Changing a nanobody against a DUF5615 family PIN-like protein

The target is a bacterial DUF5615 family PIN-like protein.

Target sequence: MNILLDMNISPEWVLWFRQAGFNCRHWSDVGMPSAKDADILSWALSNQYVVVTHDLDFGAILAATAAHAPSVIQIRMSRYLPEDAVAQRMNGYHHKYSDMLDKGALITIDETSHKVRMLPIHRQ

Starting nanobody, numbered sequentially along the chain: QVQLQESGGGLVQPGGSLRLSCAASGRISSNNVMSWFRQAPGKEREFVATATSILGRTFYADSVQGRFTVSRDNAKNTVYLQMNSLKPEDTAVYYCAIDTIDYGGRLKTYWGQGTQVTVSS

A model of the two together, with the target as the first chain:
Amino acid sequence: MNILLDMNISPEWVLWFRQAGFNCRHWSDVGMPSAKDADILSWALSNQYVVVTHDLDFGAILAATAAHAPSVIQIRMSRYLPEDAVAQRMNGYHHKYSDMLDKGALITIDETSHKVRMLPIHRQ
Amino acid sequence: QVQLQESGGGLVQPGGSLRLSCAASGRISSNNVMSWFRQAPGKEREFVATATSILGRTFYADSVQGRFTVSRDNAKNTVYLQMNSLKPEDTAVYYCAIDTIDYGGRLKTYWGQGTQVTVSS
């Protein structure tokens, strides 16, 4: 699984994802820091990356466009988890949801739980 | 500033073994990842193996799984690559790399100069 970190995630997280065995890049090493969310999603789709972000805007864009890809993982966690905890949980999600992530999914993660929705998703 | 020095390369017959070492010196964060890459003539540099500092995990390219073992000494910031059952296709310059965090919280990658490994009859 290839992971692309959005600008709202610290570049230090690249090391934590790499500690867990993922190929990981931060957007600051890929494109312009001023890039719009839609541009980041387009790049991730073209290069077969899963986007990881703290921001709800990616999910909103996926819903508004009825997009089938790329997969997005939204991290809603508070400051209580060690930085490596998300990376370790990501191995579990890759194992359990690999087919869904290949086809397009939105995963929302909080401290104790997660929600998985297959793309496309719809506005309510 | 971080400096990496590889050693242990050489000429070996197919089926033979070599052990590479790479010592990192300078300012190195406790959270770091040390890796081995290789580049054969006319090919892209490719990943070989990784050893992580905090979680103590190792990862291997499929082409070397079961033949190569990466290990590290965290106190010395030194990574080792034990290469067994060597094949002619393992012939390459082997590079050490370290990913570390500087004082500003920025990810930095440093590379060694490389050591030649040649596997031929």

All structures and effects described here are computed predictions, plausible but untested by experiment.

Q: In the binder's CDR3, Ile101 rests against target Glu12 and Leu15. What does p.Ile101Tyr do?

A: The variant is a poorer predicted binder, so the starting design stays. It has no reliable placement on the target from which to read new contacts. A bulky aromatic ring may fit this spot less well than isoleucine.

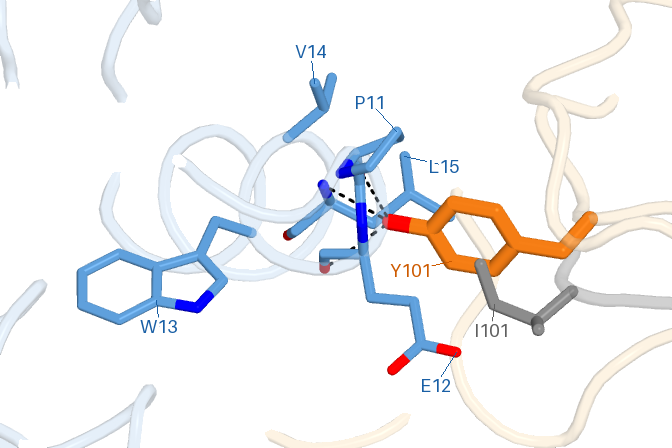
The change p.Ile101Tyr near target Glu12 and Leu15, with the old side chain gray, the new one orange and target residues blue. In every panel, a dashed line is a polar contact in that particular model; the discussion ignores those that don't recur across predictions.

Q: In CDR2, Leu55 touches target Gln19 and hydrogen-bonds to it through the binder's backbone, while Phe59 lies against target Gly21. How does p.Leu55Val with p.Phe59Tyr fare?

A: The calculation disfavors the pair, and it is dropped. The binding geometry is uncertain, and either the shorter valine or the added hydroxyl could be responsible.

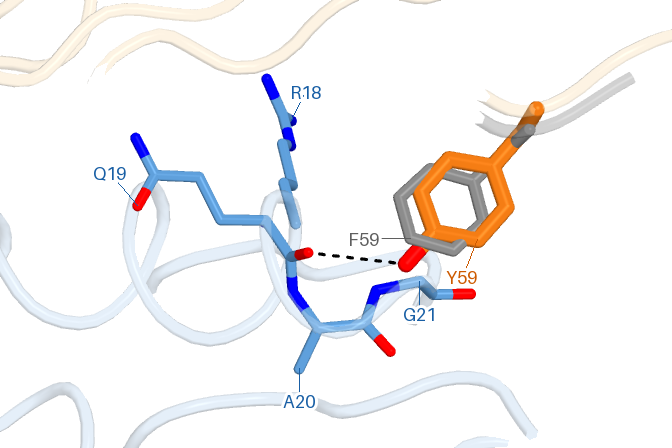
The change p.Phe59Tyr beside target Arg18, Gln19, Ala20 and Gly21.

Q: Back at binder Ile101, next to target Glu12 and Leu15, what follows from p.Ile101Pro?

A: The modelled interaction gets weaker, and isoleucine stays. No dependable pose emerges, but proline may restrict the loop and cover less of target Leu15. Taken with the tyrosine result, this suggests that the site suits a medium-sized aliphatic side chain.

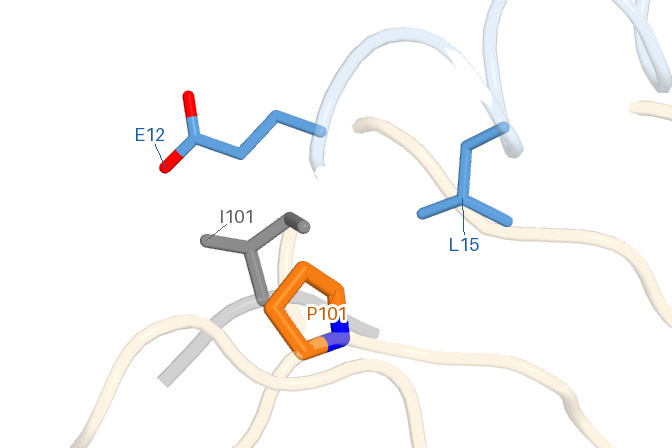
The change p.Ile101Pro with target Glu12 and Leu15.

Q: Asn31 in CDR1 touches target Leu15 and Trp16 and hydrogen-bonds to Gln19. In CDR3, Asp99 forms a salt bridge with target Arg18, and Thr100 grazes target Leu15. What happens with p.Asn31Val, p.Asp99Asn and p.Thr100Ser together?

A: The combination is computed to be unfavorable and is set aside. Its contacts cannot be assigned with confidence. Removing the charge opposite target Arg18 is a plausible cost, though it cannot be separated from the other changes.

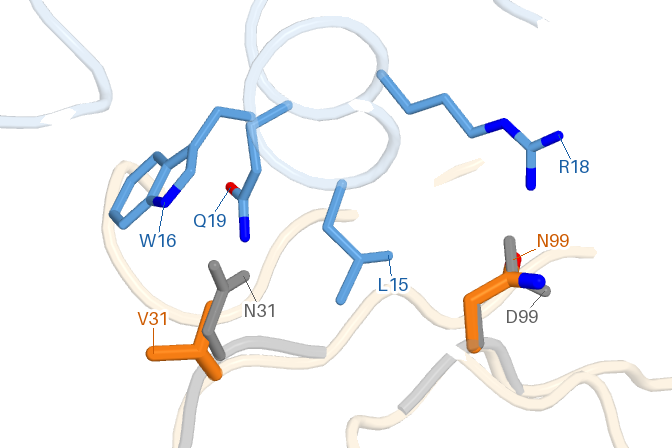
The changes p.Asn31Val and p.Asp99Asn, overlaid on the earlier design's pose, with target Leu15, Trp16, Arg18 and Gln19.

Q: Arg57 in CDR2 only brushes target Gln19, Ala20 and Asn91. What is the effect of p.Arg57Asn?

A: This variant is a better predicted binder and becomes the best design so far. Binder Asn57 hydrogen-bonds to the backbone of target Gln19. A short amide probably meets that backbone more readily than a long, flexible arginine.

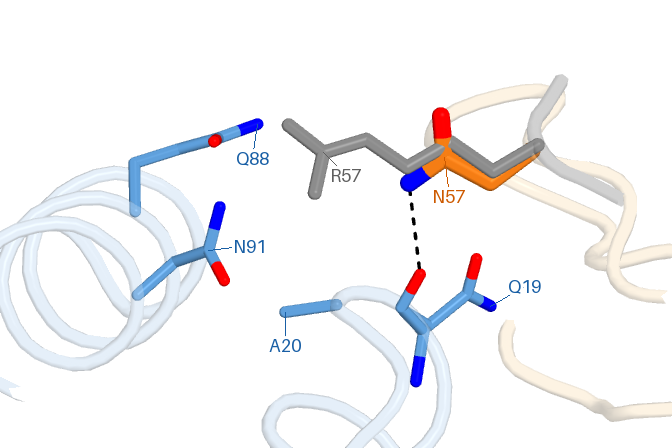
The change p.Arg57Asn among target Gln19, Ala20, Gln88 and Asn91.

Q: Binder Leu55 lies against target Gln19 and bonds to it through the binder's backbone, while binder Asn57 bonds to the backbone of that same glutamine. What comes of p.Leu55Gly with p.Asn57Arg?

A: A much weaker binder is expected, so Leu55 and Asn57 remain. The model cannot place the variant reliably. Restoring arginine presumably undoes the previous gain, and glycine may add to the loss by removing a side chain and loosening CDR2.

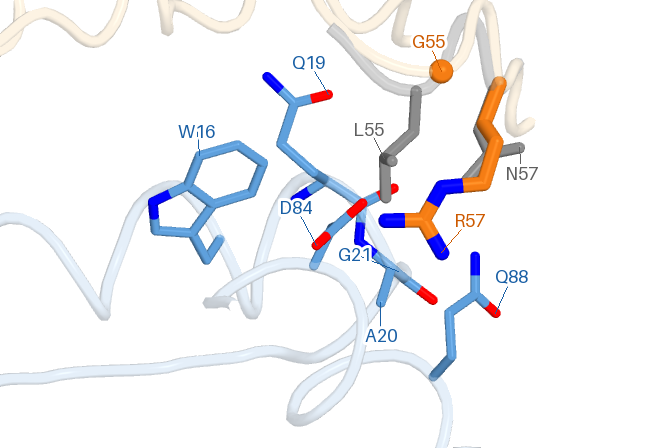
The changes p.Asn57Arg and p.Leu55Gly, overlaid on the earlier design's pose, near target Trp16, Gln19 and Ala20.

Q: Binder Asn31 sits against target Leu15 and Trp16 and hydrogen-bonds to Gln19. How does p.Asn31Thr do on its own?

A: It is strongly disfavored by the calculation and is not kept. With no trustworthy pose, the cause is uncertain. Threonine branches close to the backbone, as the valine tried earlier does, and that shape may fit poorly against this part of the target helix.

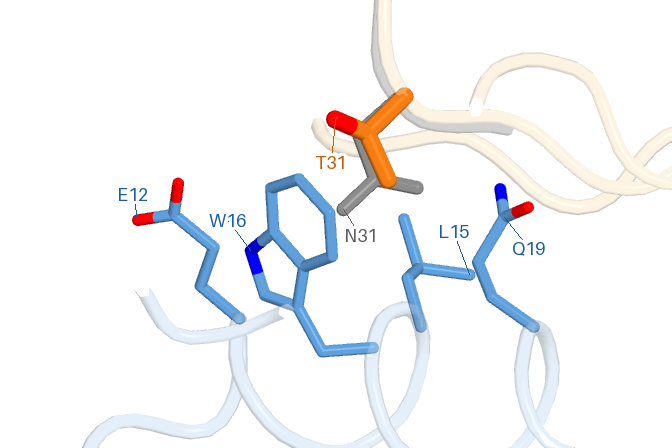
The change p.Asn31Thr facing target Glu12, Leu15, Trp16 and Gln19.

Q: Thr52 in CDR2 both touches and hydrogen-bonds to target Gln19. What about p.Thr52Ser?

A: The result is a poorer predicted binder, and threonine is retained. Serine makes the same contacts, so they do not explain the difference. Threonine's methyl group may help fill space or orient the hydroxyl.

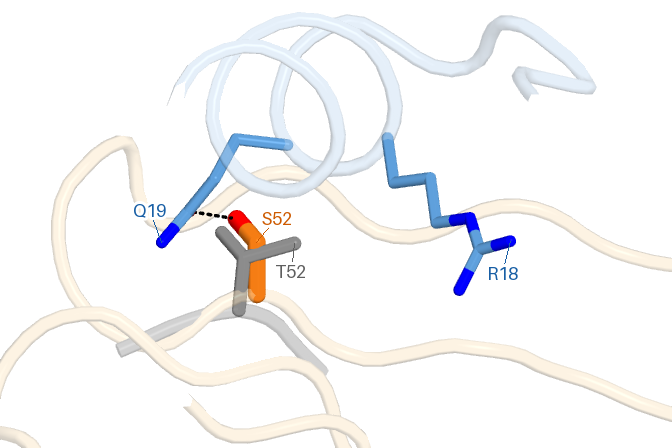
The change p.Thr52Ser next to target Arg18 and Gln19.

Q: Ser35 in CDR1 has no lasting contact with the target, and Leu55 in CDR2 meets target Gln19 through packing and a backbone hydrogen bond. What do p.Ser35Asp and p.Leu55Tyr do together?

A: The modelled interaction gets stronger, and both changes join Asn57 in the best design so far. Binder Asp35 forms a salt bridge with target Arg18. Binder Tyr55 keeps the backbone bond and spreads over target Trp16, Gln19 and Ala20. Charge pairing and the broader ring could each help, but their shares are unknown.

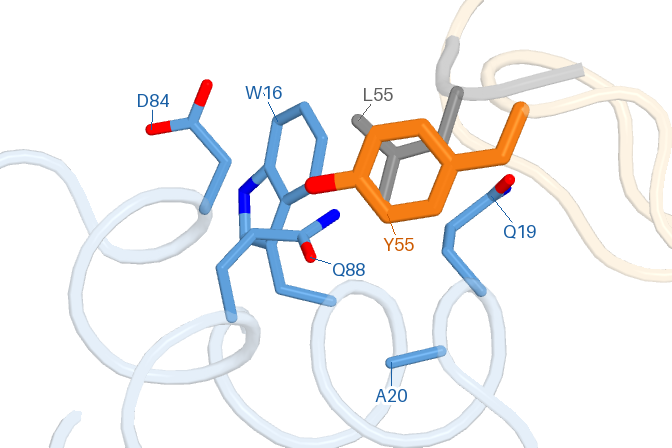
The change p.Leu55Tyr with target Trp16, Gln19, Ala20, Asp84 and Gln88.

Q: Leu107 in CDR3 covers target Val14 and Leu15. How does p.Leu107Met compare?

A: Predicted binding is about the same, so leucine stays. Methionine reaches the same target residues, which suggests that this hydrophobic patch accepts either of these similarly sized side chains.

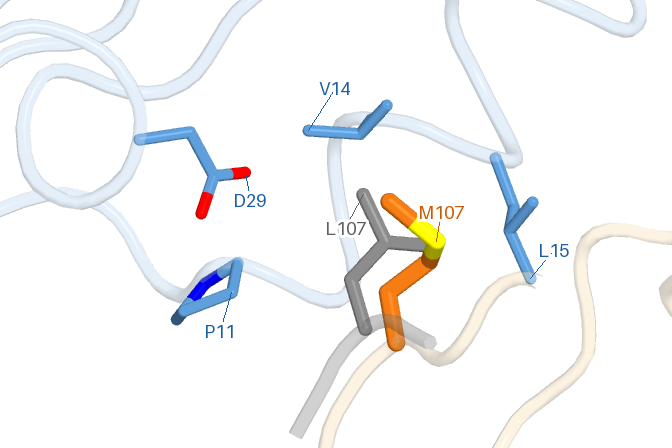
The change p.Leu107Met near target Pro11, Val14, Leu15 and Asp29.

Q: Val33 in CDR1 leans on target Arg18. What does p.Val33Ile bring?

A: The modelled interaction is essentially unchanged, and valine is kept. Isoleucine touches target Gln19 as well as Arg18, but the added contact apparently contributes little.

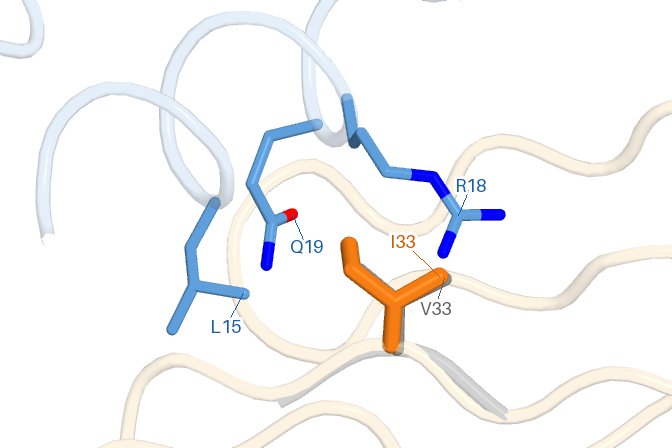
The change p.Val33Ile beside target Leu15, Arg18 and Gln19.

Q: In CDR1, Ser29 makes no persistent target contact, while Asn31 touches target Leu15 and Trp16 and hydrogen-bonds to Gln19. In CDR2, Ile54 lies against target Trp16 and Gln19, with a backbone hydrogen bond to the latter. What results from p.Ser29Pro, p.Asn31Leu and p.Ile54Val?

A: The calculation favors this variant, and all three changes are carried forward. Binder Leu31 gives up the hydrogen bond but lies across target Glu12, Leu15, Trp16 and Gln19. On the binder, Val54 keeps the contacts of isoleucine, Pro29 still has no steady partner, and Thr52 and Ser53 lose their hydrogen bonds to target Gln19. Wider nonpolar packing may outweigh those losses, and proline may stiffen CDR1, but no single change can take the credit.

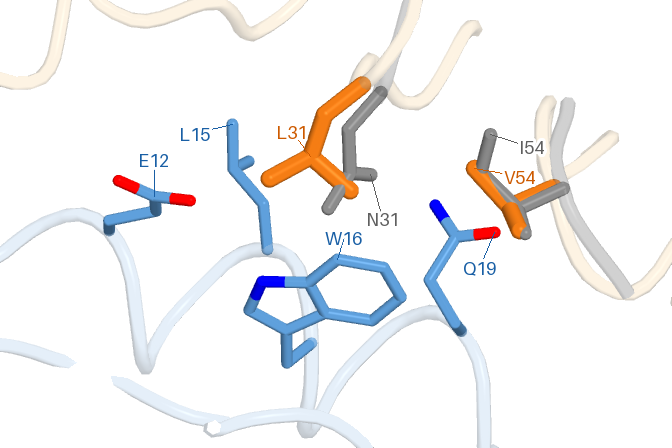
The changes p.Asn31Leu and p.Ile54Val with target Glu12, Leu15, Trp16 and Gln19.

Q: Binder Leu31 now spans target Glu12, Leu15, Trp16 and Gln19, and binder Ile101 touches target Glu12 and Leu15. Binder Tyr55 contacts target Trp16, Gln19, Ala20 and, in this design, Asp84, with hydrogen bonds to Gln19 and the Asp84 backbone. What happens with p.Leu31Phe, p.Tyr55His and p.Ile101Tyr?

A: The variant is a far poorer predicted binder and is discarded. Its position on the target is unresolved. Tyrosine at 101 is already disfavored alone in the starting design. In addition, phenylalanine may crowd the helix, and histidine may lack the reach of tyrosine.

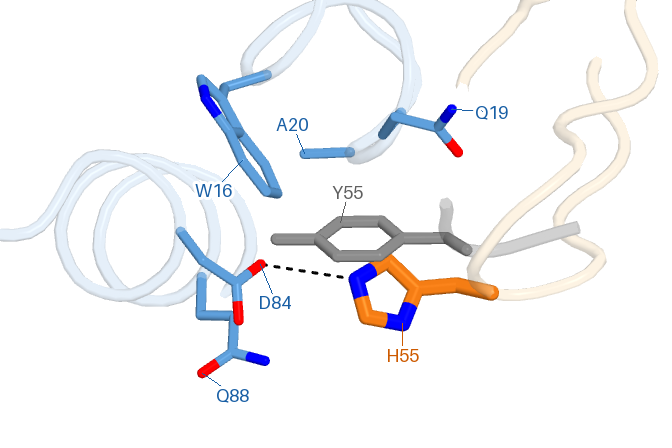
The change p.Tyr55His among target Trp16, Gln19, Ala20, Asp84 and Gln88.

Q: Tyr103 in CDR3 has no consistent contact with the target. What is the effect of p.Tyr103Gly?

A: The change is computed to be roughly neutral and is not adopted. Glycine makes no steady contact either, and binder Leu31 loses touch with target Glu12. Neither the ring nor that contact seems to matter much here.

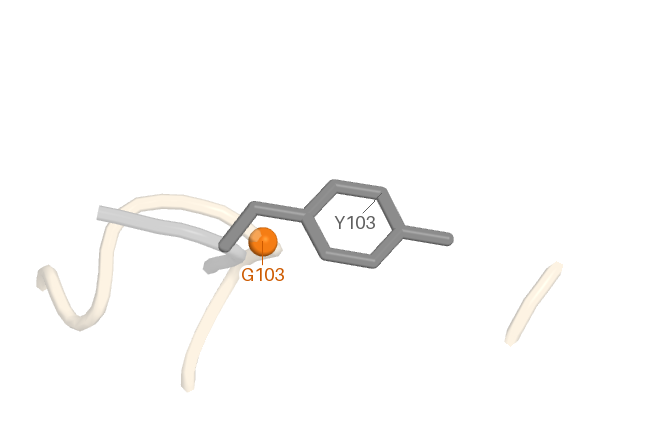
The change p.Tyr103Gly, with no target residue near enough to be drawn.

Q: Binder Leu31 lies across target Glu12, Leu15, Trp16 and Gln19, and binder Leu107 covers target Val14 and Leu15. How does p.Leu31Met with p.Leu107Val fare?

A: The modelled interaction gets much weaker, and both leucines stay. Binder Met31 loses only target Glu12, and binder Val107 keeps the same partners. These contacts hardly explain so large a drop, since the previous variant loses that Glu12 contact without penalty. The shorter valine may pack less snugly, or the flexible methionine may settle less well.

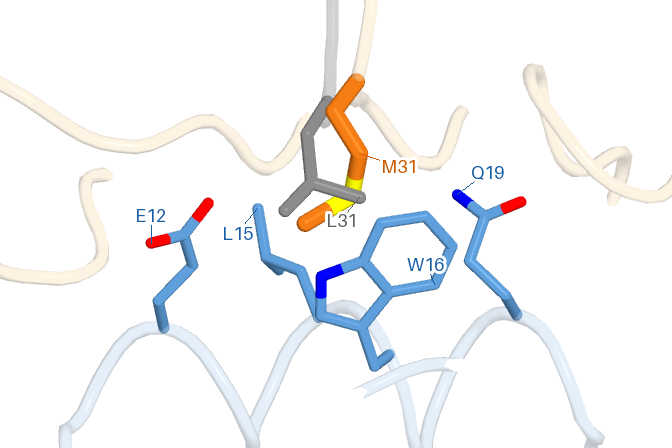
The change p.Leu31Met facing target Glu12, Leu15, Trp16 and Gln19.

The best design overall carries p.Ser29Pro, p.Asn31Leu, p.Ser35Asp, p.Ile54Val, p.Leu55Tyr and p.Arg57Asn. It is expected to be a much stronger binder than the starting nanobody, and its interface is predicted with moderate confidence.

Final sequence: QVQLQESGGGLVQPGGSLRLSCAASGRIPSLNVMDWFRQAPGKEREFVATATSVYGNTFYADSVQGRFTVSRDNAKNTVYLQMNSLKPEDTAVYYCAIDTIDYGGRLKTYWGQGTQVTVSS

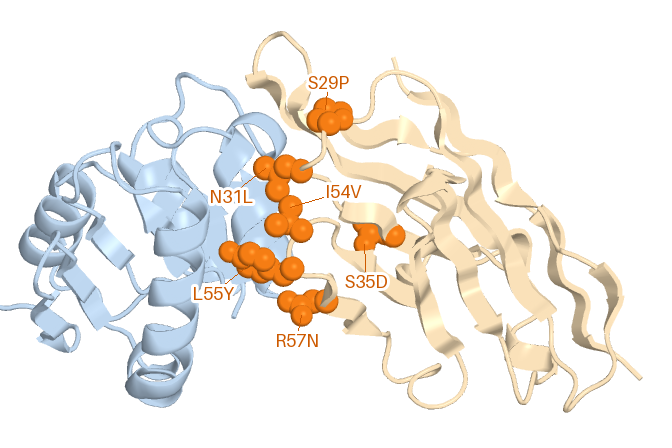
The whole final complex, with the target pale blue, the binder pale orange and side chains that differ from the start as orange spheres.

The predictions favor a binder that covers the target helix from Glu12 to Ala20. Around target Val14, Leu15 and Trp16, they favor aliphatic side chains on the binder: Leu31, Val54, Ile101, and leucine or methionine at 107. Target Arg18 is matched by the binder's acidic Asp35 and Asp99, with valine or isoleucine at 33 alongside. Target Gln19 is held by the binder's backbone at 32, 54 and 55, by Thr52, and by the short amide of Asn57, the only change favored in isolation. The binder's aromatic Tyr55 and Phe59 extend the interface to target Asp84 and Gly21, respectively.

The predictions argue against threonine at binder position 31, serine at 52, arginine at 57, and tyrosine or proline at 101. Judged only in combinations, they also counsel caution with valine, phenylalanine or methionine at 31, valine, glycine or histidine at 55, loss of the charge at 99, and valine at 107.